Client: What is the target, and where is the site?

Consultant: It is a beta-lactamase family protein from Thermosyntropha lipolytica, possibly just one domain. The site spans strands, loops and a helical stretch.

Client: Here is the target sequence: MISPSENMQGIMMIGFFIRPVLPRLYTLAVLLEQAGSGRIGLDEDYVLRAEDKYVQGTRVEGSGILKGMKPGKIYSYRELAYLMITASDNVAANIILDRIGFPIVNKNMLKYYFL

And the starting nanobody: QVQLQESGGGLVAAGGSLRLSCAASGNTDGVSVTGWYRQAPGKERELVASIKGLFTTNYADSVKGRFTISRDNAKNTVYLAMASLKPEDTAVYYCAAADYSGGVRDYTRAEDYQYWGQGTQVTVSS

Here is the predicted structure of the unmutated complex.
């Protein structure tokens, strides 16, 4: 069992080493696993909602295009994954995380997923 | 309201190529899908190709490998590049576009599209 001080330093080092690419690669892997098992269709359409741009009233910021798109635009999960990986689109990542069962439910989680 | 204007139709010999253009104007921010339909004399209007989202395309089996749909967002224009044309491709070609206005639609049926152009004639001679 590590001490509280060593645990806090370890958490800071893990947070410092967790780059935006690694969480997105993990998210992509889970999405692809669920698609291969038939739980998700990669060509399943998602309708962009205004609330996709927020977590507990905090705007999802960062790179990408979806934060500026009109609600009602349609994207497949394949296209959302493309935006998440190639454009570091945090709104796309938020949508995918919710769909695969790991929703970002508070603003502290935003910092860990979208650094 | 969205207005669609087709261009690029005409007479072409079999084996030839044409490129149709569909220029969109008006409040195009909400357009989610653009498609090309065609109607030959005595036949029902049929989907030729559609493009939705970022890069999701769909083609009728009869045109796969010969036709390519593409989009230039800067010009609000969707294209249909037609190659290896056959007399059977002779038809009036219509551009259609759809807003999302509630619910999910598969956008393979003509009734899913709210906006239509006037059509452009393509005639392929033998």
């Amino acid at each position: 069992m590590i001490s509280p001080s060593e645990n806090m330093q370890g958490i800071m080092m893990i947070g410092f080493f967790i780059r935006p690419v690694l969480p997105r690669l993990y998210t992509l892997a889970v999405l692809l696993e669920q698609a291969g098992s038939g739980r998700i269709g990669l060509d399943e359409d998602y309708v962009l909602r205004a609330e996709d741009k927020y977590v507990q009233g905090t705007r999802v910021e960062g790179s990408g295009i979806l934060k500026g798109m009109k609600p009602g635009k349609i994207y497949s999960y394949r296209e959302l994954a493309y935006l998440m990986i190639t454009a570091s689109d945090n709104v796309a990542a938020n949508i995918i995380l919710d769909r695969i069962g790991f929703p970002i439910v508070n603003k502290n989680m935003l910092k860990y997923y979208f650094l | 309201q969205v207005q669609l204007q087709e261009s690029g139709g005409g007479l072409v010999a079999a084996g030839g190529s044409l490129r149709l253009s569909c220029a969109a104007s008006g409040n195009t921010d909400g357009v989610s899908v653009t498609g090309w339909y065609r109607q030959a004399p005595g036949k029902e209007r049929e989907l030729v190709a559609s493009i939705k989202g970022l890069f999701t395309t769909n083609y009728a089996d009869s045109v796969k490998g010969r036709f390519t749909i593409s989009r230039d967002n800067a010009k609000n224009t969707v294209y249909l590049a037609m190659a290896s044309l056959k007399p059977e491709d002779t038809a009036v070609y219509y551009c259609a576009a759809a807003d999302y206005s509630g619910g999910v639609r598969d956008y393979t049926r003509a009734e899913d599209y709210q906006y239509w152009g006037q059509g452009t004639q393509v005639t392929v001679s033998s």

How do they meet?

Consultant: The binder's CDR1 lies against target Lys73 and Ile74, CDR2 against Asp45, Glu79, Tyr82 and Leu83, and CDR3 against Val47 and Gly72. Numbering is sequential along each chain, not an antibody scheme. All structures and binding effects here are computed, so however believable, they remain unmeasured.

Client: What does Ser32→Thr + Leu54→Arg do to the binder?

Consultant: Predicted affinity is far lower, with no reliable pose. Ser32 in CDR1 rests on target Ile74, and Leu54 in CDR2 on Glu79, Tyr82 and Leu83. That largely hydrophobic patch may reject a charge.

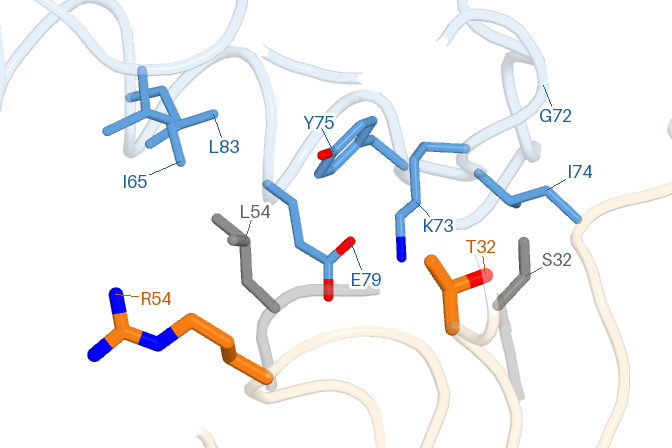
Leu54→Arg + Ser32→Thr overlaid on the earlier pose near target Ile74, Glu79 and Leu83, with old side chains gray, new ones orange and target residues blue. The close-ups each come from a single predicted structure, whose polar contacts are dashed; the discussion ignores those that don't recur across predictions.

Client: And Lys52→Gly + Gly53→Asp, in CDR2?

Consultant: It underperforms badly in silico and cannot be placed confidently. Glycine forfeits Lys52's salt bridge to target Asp45, while aspartate adds an acid near target Glu79, probably inviting repulsion.

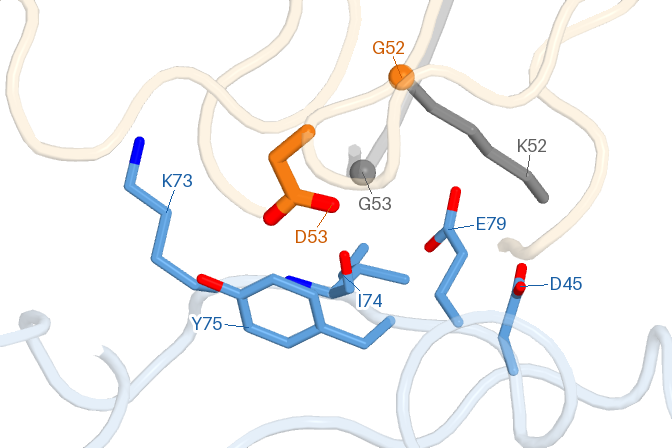
Lys52→Gly + Gly53→Asp overlaid on the earlier pose, with target Asp45, Ile74 and Glu79.

Client: Lys52→Arg + Tyr100→Arg?

Consultant: This mutant is less likely to bind, by the model. Arg52 keeps the bridge, and binder Asp29 gains one to target Lys70. But in CDR3, Tyr100 lies against target Val47 and Gly72, whereas Arg100 only grazes Gly72, a plausible cost.

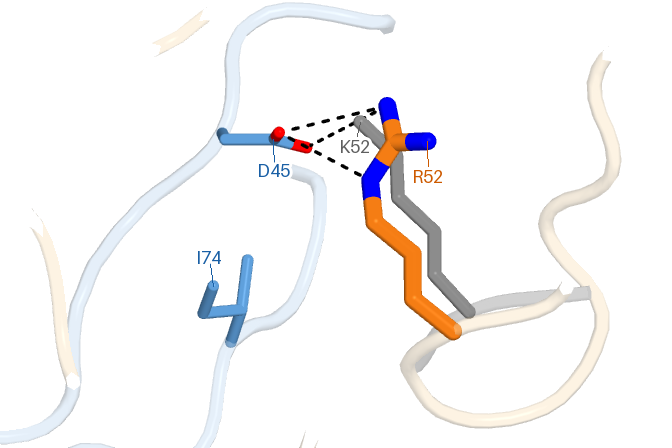
Lys52→Arg beside target Asp45 and Ile74.

Client: What about Gly30→Thr + Leu54→Lys?

Consultant: Predicted affinity is much lower, and no dependable pose emerges. Gly30 in CDR1 only brushes target Lys70 and Lys73, so I suspect the charge replacing Leu54, though threonine could also strain its loop.

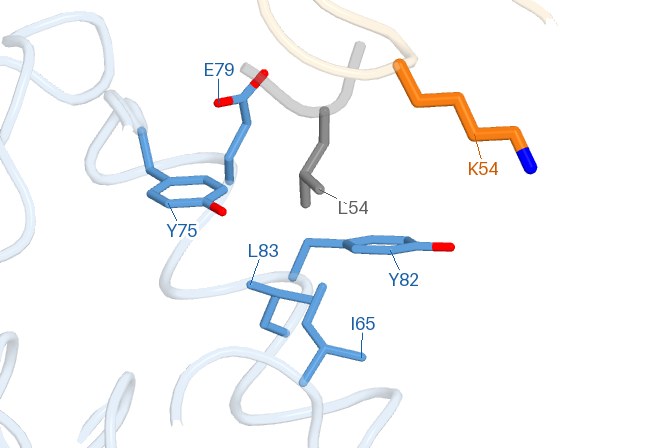
Leu54→Lys overlaid on the earlier pose, with target Glu79, Tyr82 and Leu83.

Client: Tyr100→Val + Tyr107→Phe, both in CDR3?

Consultant: This outperforms the start in silico and becomes the working design. Val100 keeps target Gly72 and trades Val47 for Ile74. Phe107 also settles against Ile74, which Tyr107 hardly reaches. Either may help by covering that hydrophobic side chain.

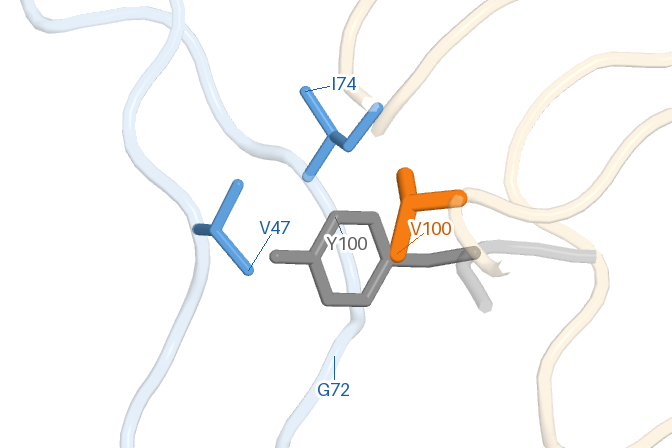
Tyr100→Val with target Val47, Gly72 and Ile74.

Client: From there, Leu54→Asp + Thr56→Arg?

Consultant: By the model, binding is far less likely, with no trustworthy pose. Thr56 in CDR2 hydrogen-bonds to target Glu79 through backbone and side chain. Arginine may not fit that arrangement, and Asp54 swaps hydrophobic packing for an acid beside an acid.

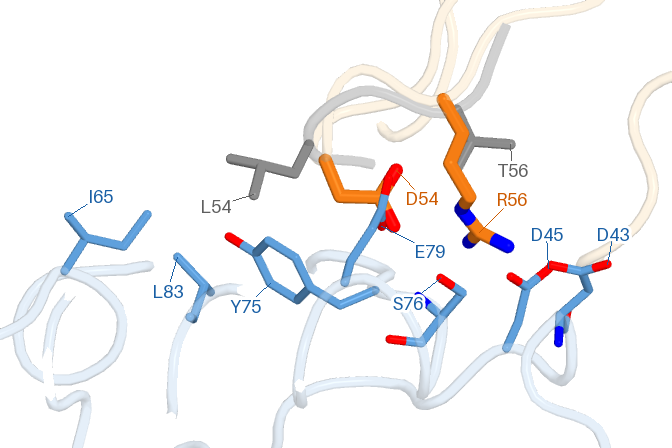
Leu54→Asp + Thr56→Arg overlaid on the earlier pose, with target Asp45, Glu79 and Leu83.

Client: How does Phe55→Leu + Val104→Pro fare?

Consultant: It underperforms heavily in silico, leaving the pose uncertain. Phe55 in CDR2 leans on target Glu79 and Tyr82, perhaps needing its flat ring. Val104 only skims target Val47, but proline could distort CDR3.

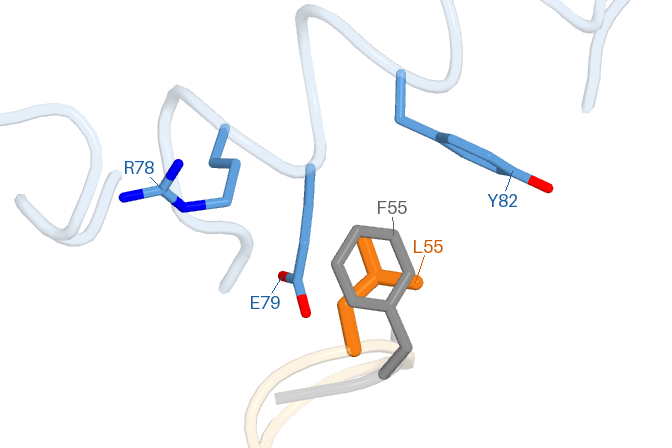
Phe55→Leu overlaid on the earlier pose, with target Arg78, Glu79 and Tyr82.

Client: Lys52→Arg + Phe107→Tyr?

Consultant: Predicted affinity is higher, making this the working design, with Val100 retained. Arg52 still pairs with target Asp45, while the restored Tyr107 leaves Ile74 and just brushes Asp45. Binder Asp29 gains a salt bridge to target Lys70, and Leu54 reaches target Tyr75. The Asp29 bridge appears in both mutants introducing arginine at 52, so that change may shift the fit.

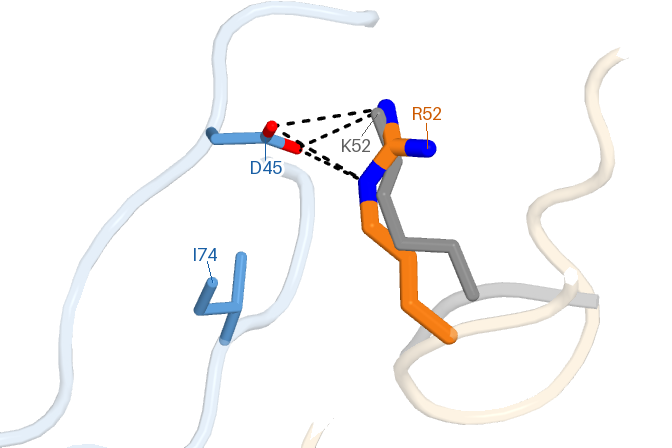
Lys52→Arg next to target Asp45 and Ile74.

Client: Asp29→Trp + Phe55→Arg?

Consultant: The model finds it much less likely to bind and offers no firm pose. Tryptophan cannot form CDR1's salt bridge with target Lys70, and arginine removes the ring against target Tyr82. Either loss could matter.

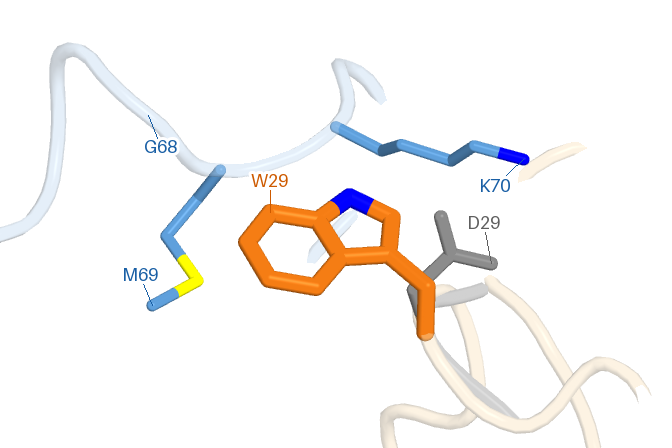
Asp29→Trp overlaid on the earlier pose, with target Gly68, Met69 and Lys70.

Client: Leu54→Ala + Tyr107→Phe?

Consultant: Predicted affinity is far lower, without a credible pose. Tyr107 makes little contact and an earlier working design tolerates phenylalanine there. Alanine is the likelier cause, seemingly too short to span target Tyr75, Tyr82 and Leu83.

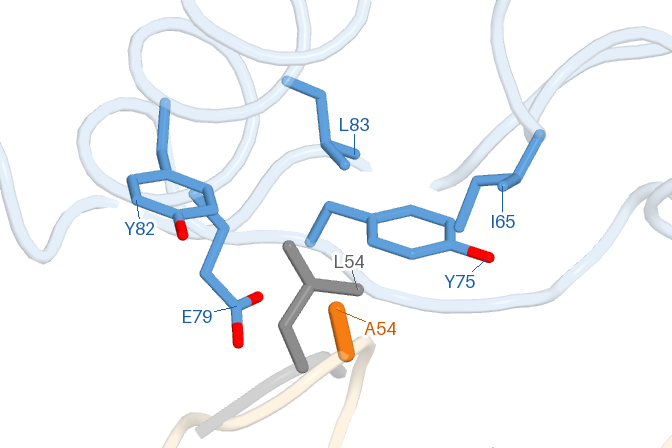
Leu54→Ala with target Tyr75, Tyr82 and Leu83.

Client: Phe55→Trp + Val100→Met?

Consultant: It performs about the same in silico, so the working design stays. Trp55 preserves the contacts with target Glu79 and Tyr82, suggesting another aromatic fits. Met100 moves from target Gly72 and Lys73 to Ile74. Binder Ser32 and Arg52 also reach Ile74, and Ser32 hydrogen-bonds to Gly72's backbone, for no net gain.

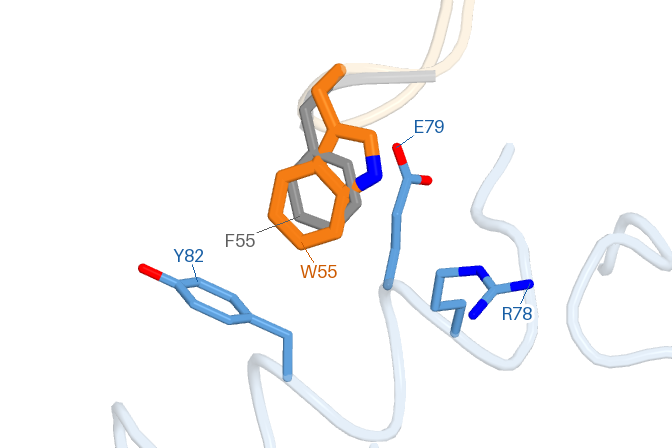
Phe55→Trp with target Arg78, Glu79 and Tyr82.

Client: Asp29→Ser + Leu54→Phe?

Consultant: Binding is far less likely, by the model. Ser29 reduces the salt bridge with target Lys70 to a hydrogen bond. Phe54 gains target Ile65 but stops packing against Glu79 and Tyr82, while binder Phe55 picks up target Arg78. The larger ring may seat CDR2 differently.

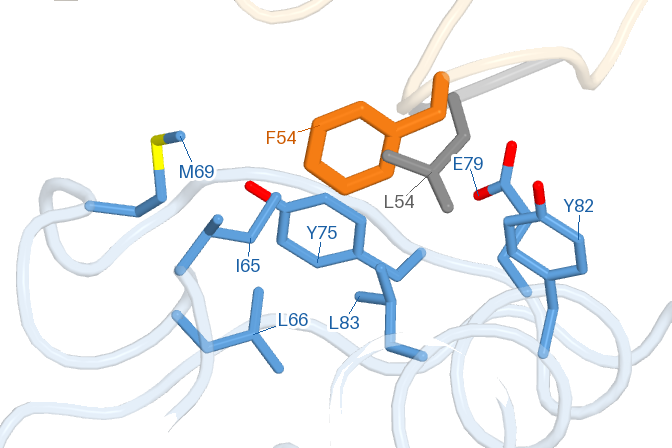
Leu54→Phe among target Ile65, Tyr75, Tyr82 and Leu83.

Client: Arg52→Gln + Gly53→Met?

Consultant: This mutant underperforms severely in silico, with no settled pose. Neutral glutamine cannot form a salt bridge with target Asp45, and methionine may crowd the spot where Gly53 skirts target Ile74, Tyr75 and Glu79.

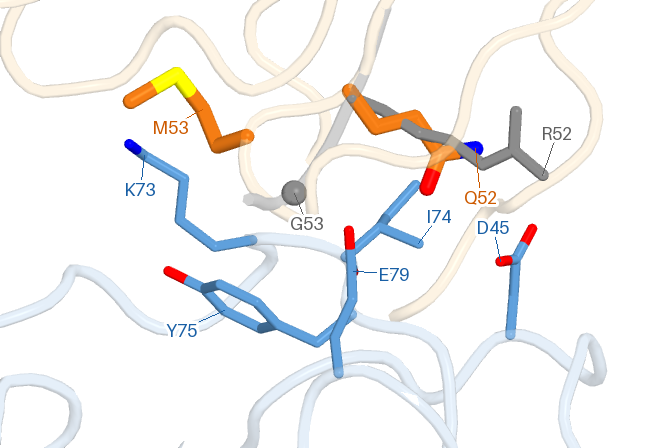
Arg52→Gln + Gly53→Met overlaid on the earlier pose, with target Asp45, Ile74, Tyr75 and Glu79.

Client: Gly30→Lys + Arg105→Asp?

Consultant: Predicted affinity is much lower. Neither new residue holds a consistent contact, whereas Arg105 in CDR3 rests on target Val47. Binder Leu54 loses target Tyr82 and Val100 loses Lys73, although Ser32 gains Ile74. Nearby target lysines may also repel Lys30.

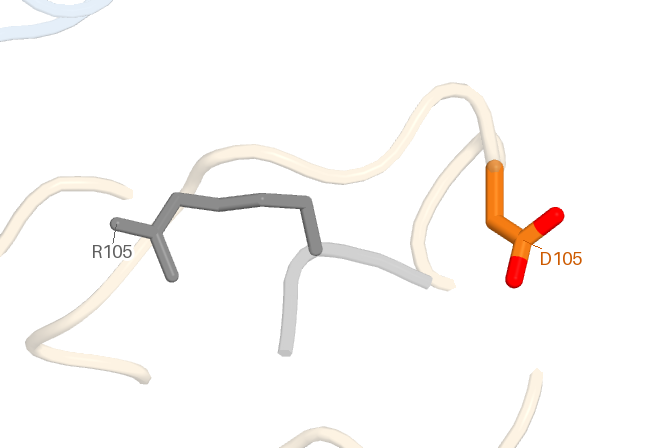
Arg105→Asp with the old binder overlaid on the new pose and no target residue near enough to draw.

Client: Asp29→Leu + Val31→Leu, in CDR1?

Consultant: It underperforms in silico. Both positions keep their backbone hydrogen bonds to target Lys73, but Leu29 loses the packing and salt bridge with Lys70, the likeliest explanation.

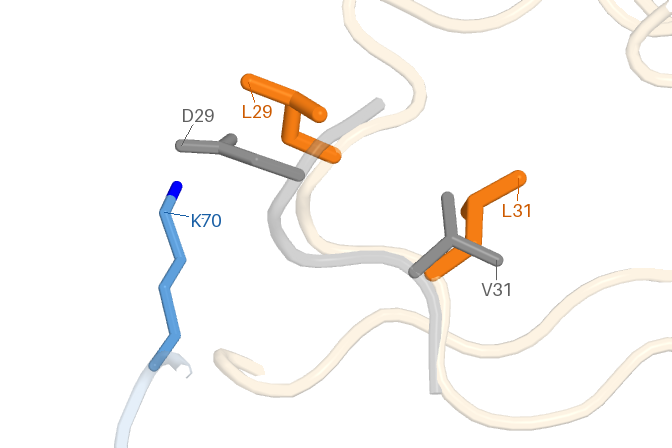
Asp29→Leu + Val31→Leu near target Lys70.

Client: Arg52→Lys + Val104→Ser?

Consultant: By the model, it is far less likely to bind. Lys52 keeps the bridge to target Asp45 and, like Ser32, gains Ile74, while neither residue at 104 makes steady contact. Binder Leu54 loses target Tyr75 and Val100 loses Lys73, but these shifts hardly explain so large a drop.

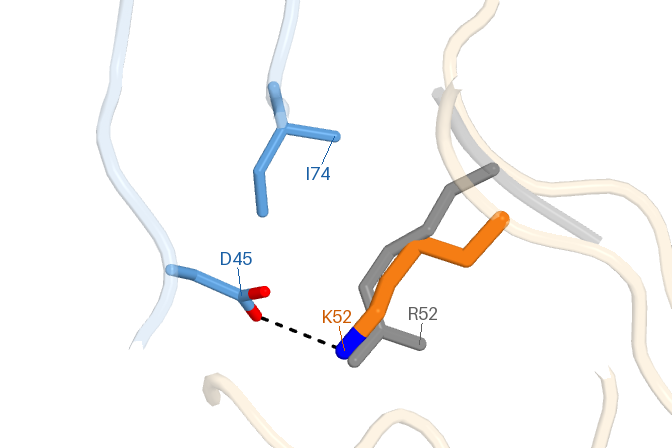
Arg52→Lys beside target Asp45 and Ile74.

Client: Which design is best overall?

Consultant: The one carrying Lys52→Arg + Tyr100→Val. Its predicted affinity is far higher than the start's, with moderate confidence in the interface.

Its sequence is: QVQLQESGGGLVAAGGSLRLSCAASGNTDGVSVTGWYRQAPGKERELVASIRGLFTTNYADSVKGRFTISRDNAKNTVYLAMASLKPEDTAVYYCAAADVSGGVRDYTRAEDYQYWGQGTQVTVSS

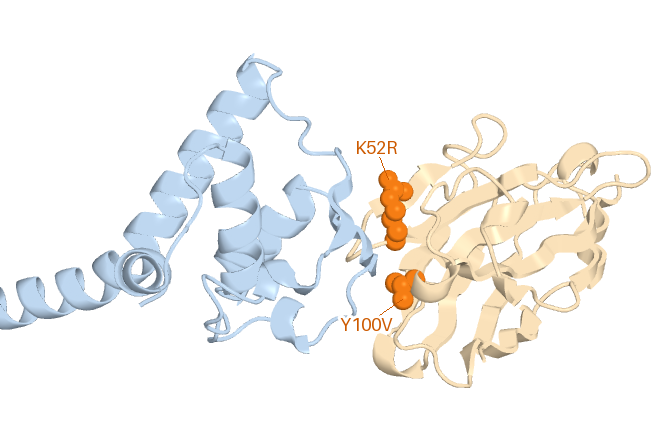
The whole final complex, target pale blue and binder pale orange, with side chains that differ from the start as orange spheres.

Client: So what does this target want from a binder?

Consultant: The changes come in pairs, so individual roles are inferred, but the predictions favor a CDR2 anchor. Leucine at 54 fits against target Tyr75, Tyr82 and Leu83, with an aromatic at 55 against Tyr82. Both backbones, along with Thr56, hydrogen-bond to target Glu79.

Around that, they favor a positive charge at 52, probably arginine, for target Asp45, and aspartate at 29 for target Lys70. Position 100 suits valine or methionine, near target Gly72 to Ile74. Keep Arg105 against target Val47, and the CDR1 backbone bonds to Lys73.

They weigh against charged, smaller or bulkier replacements for Leu54, nonaromatic residues at 55, arginine at 100, and losing either salt bridge. The glycines at 30 and 53 and Val104 also look safest left alone.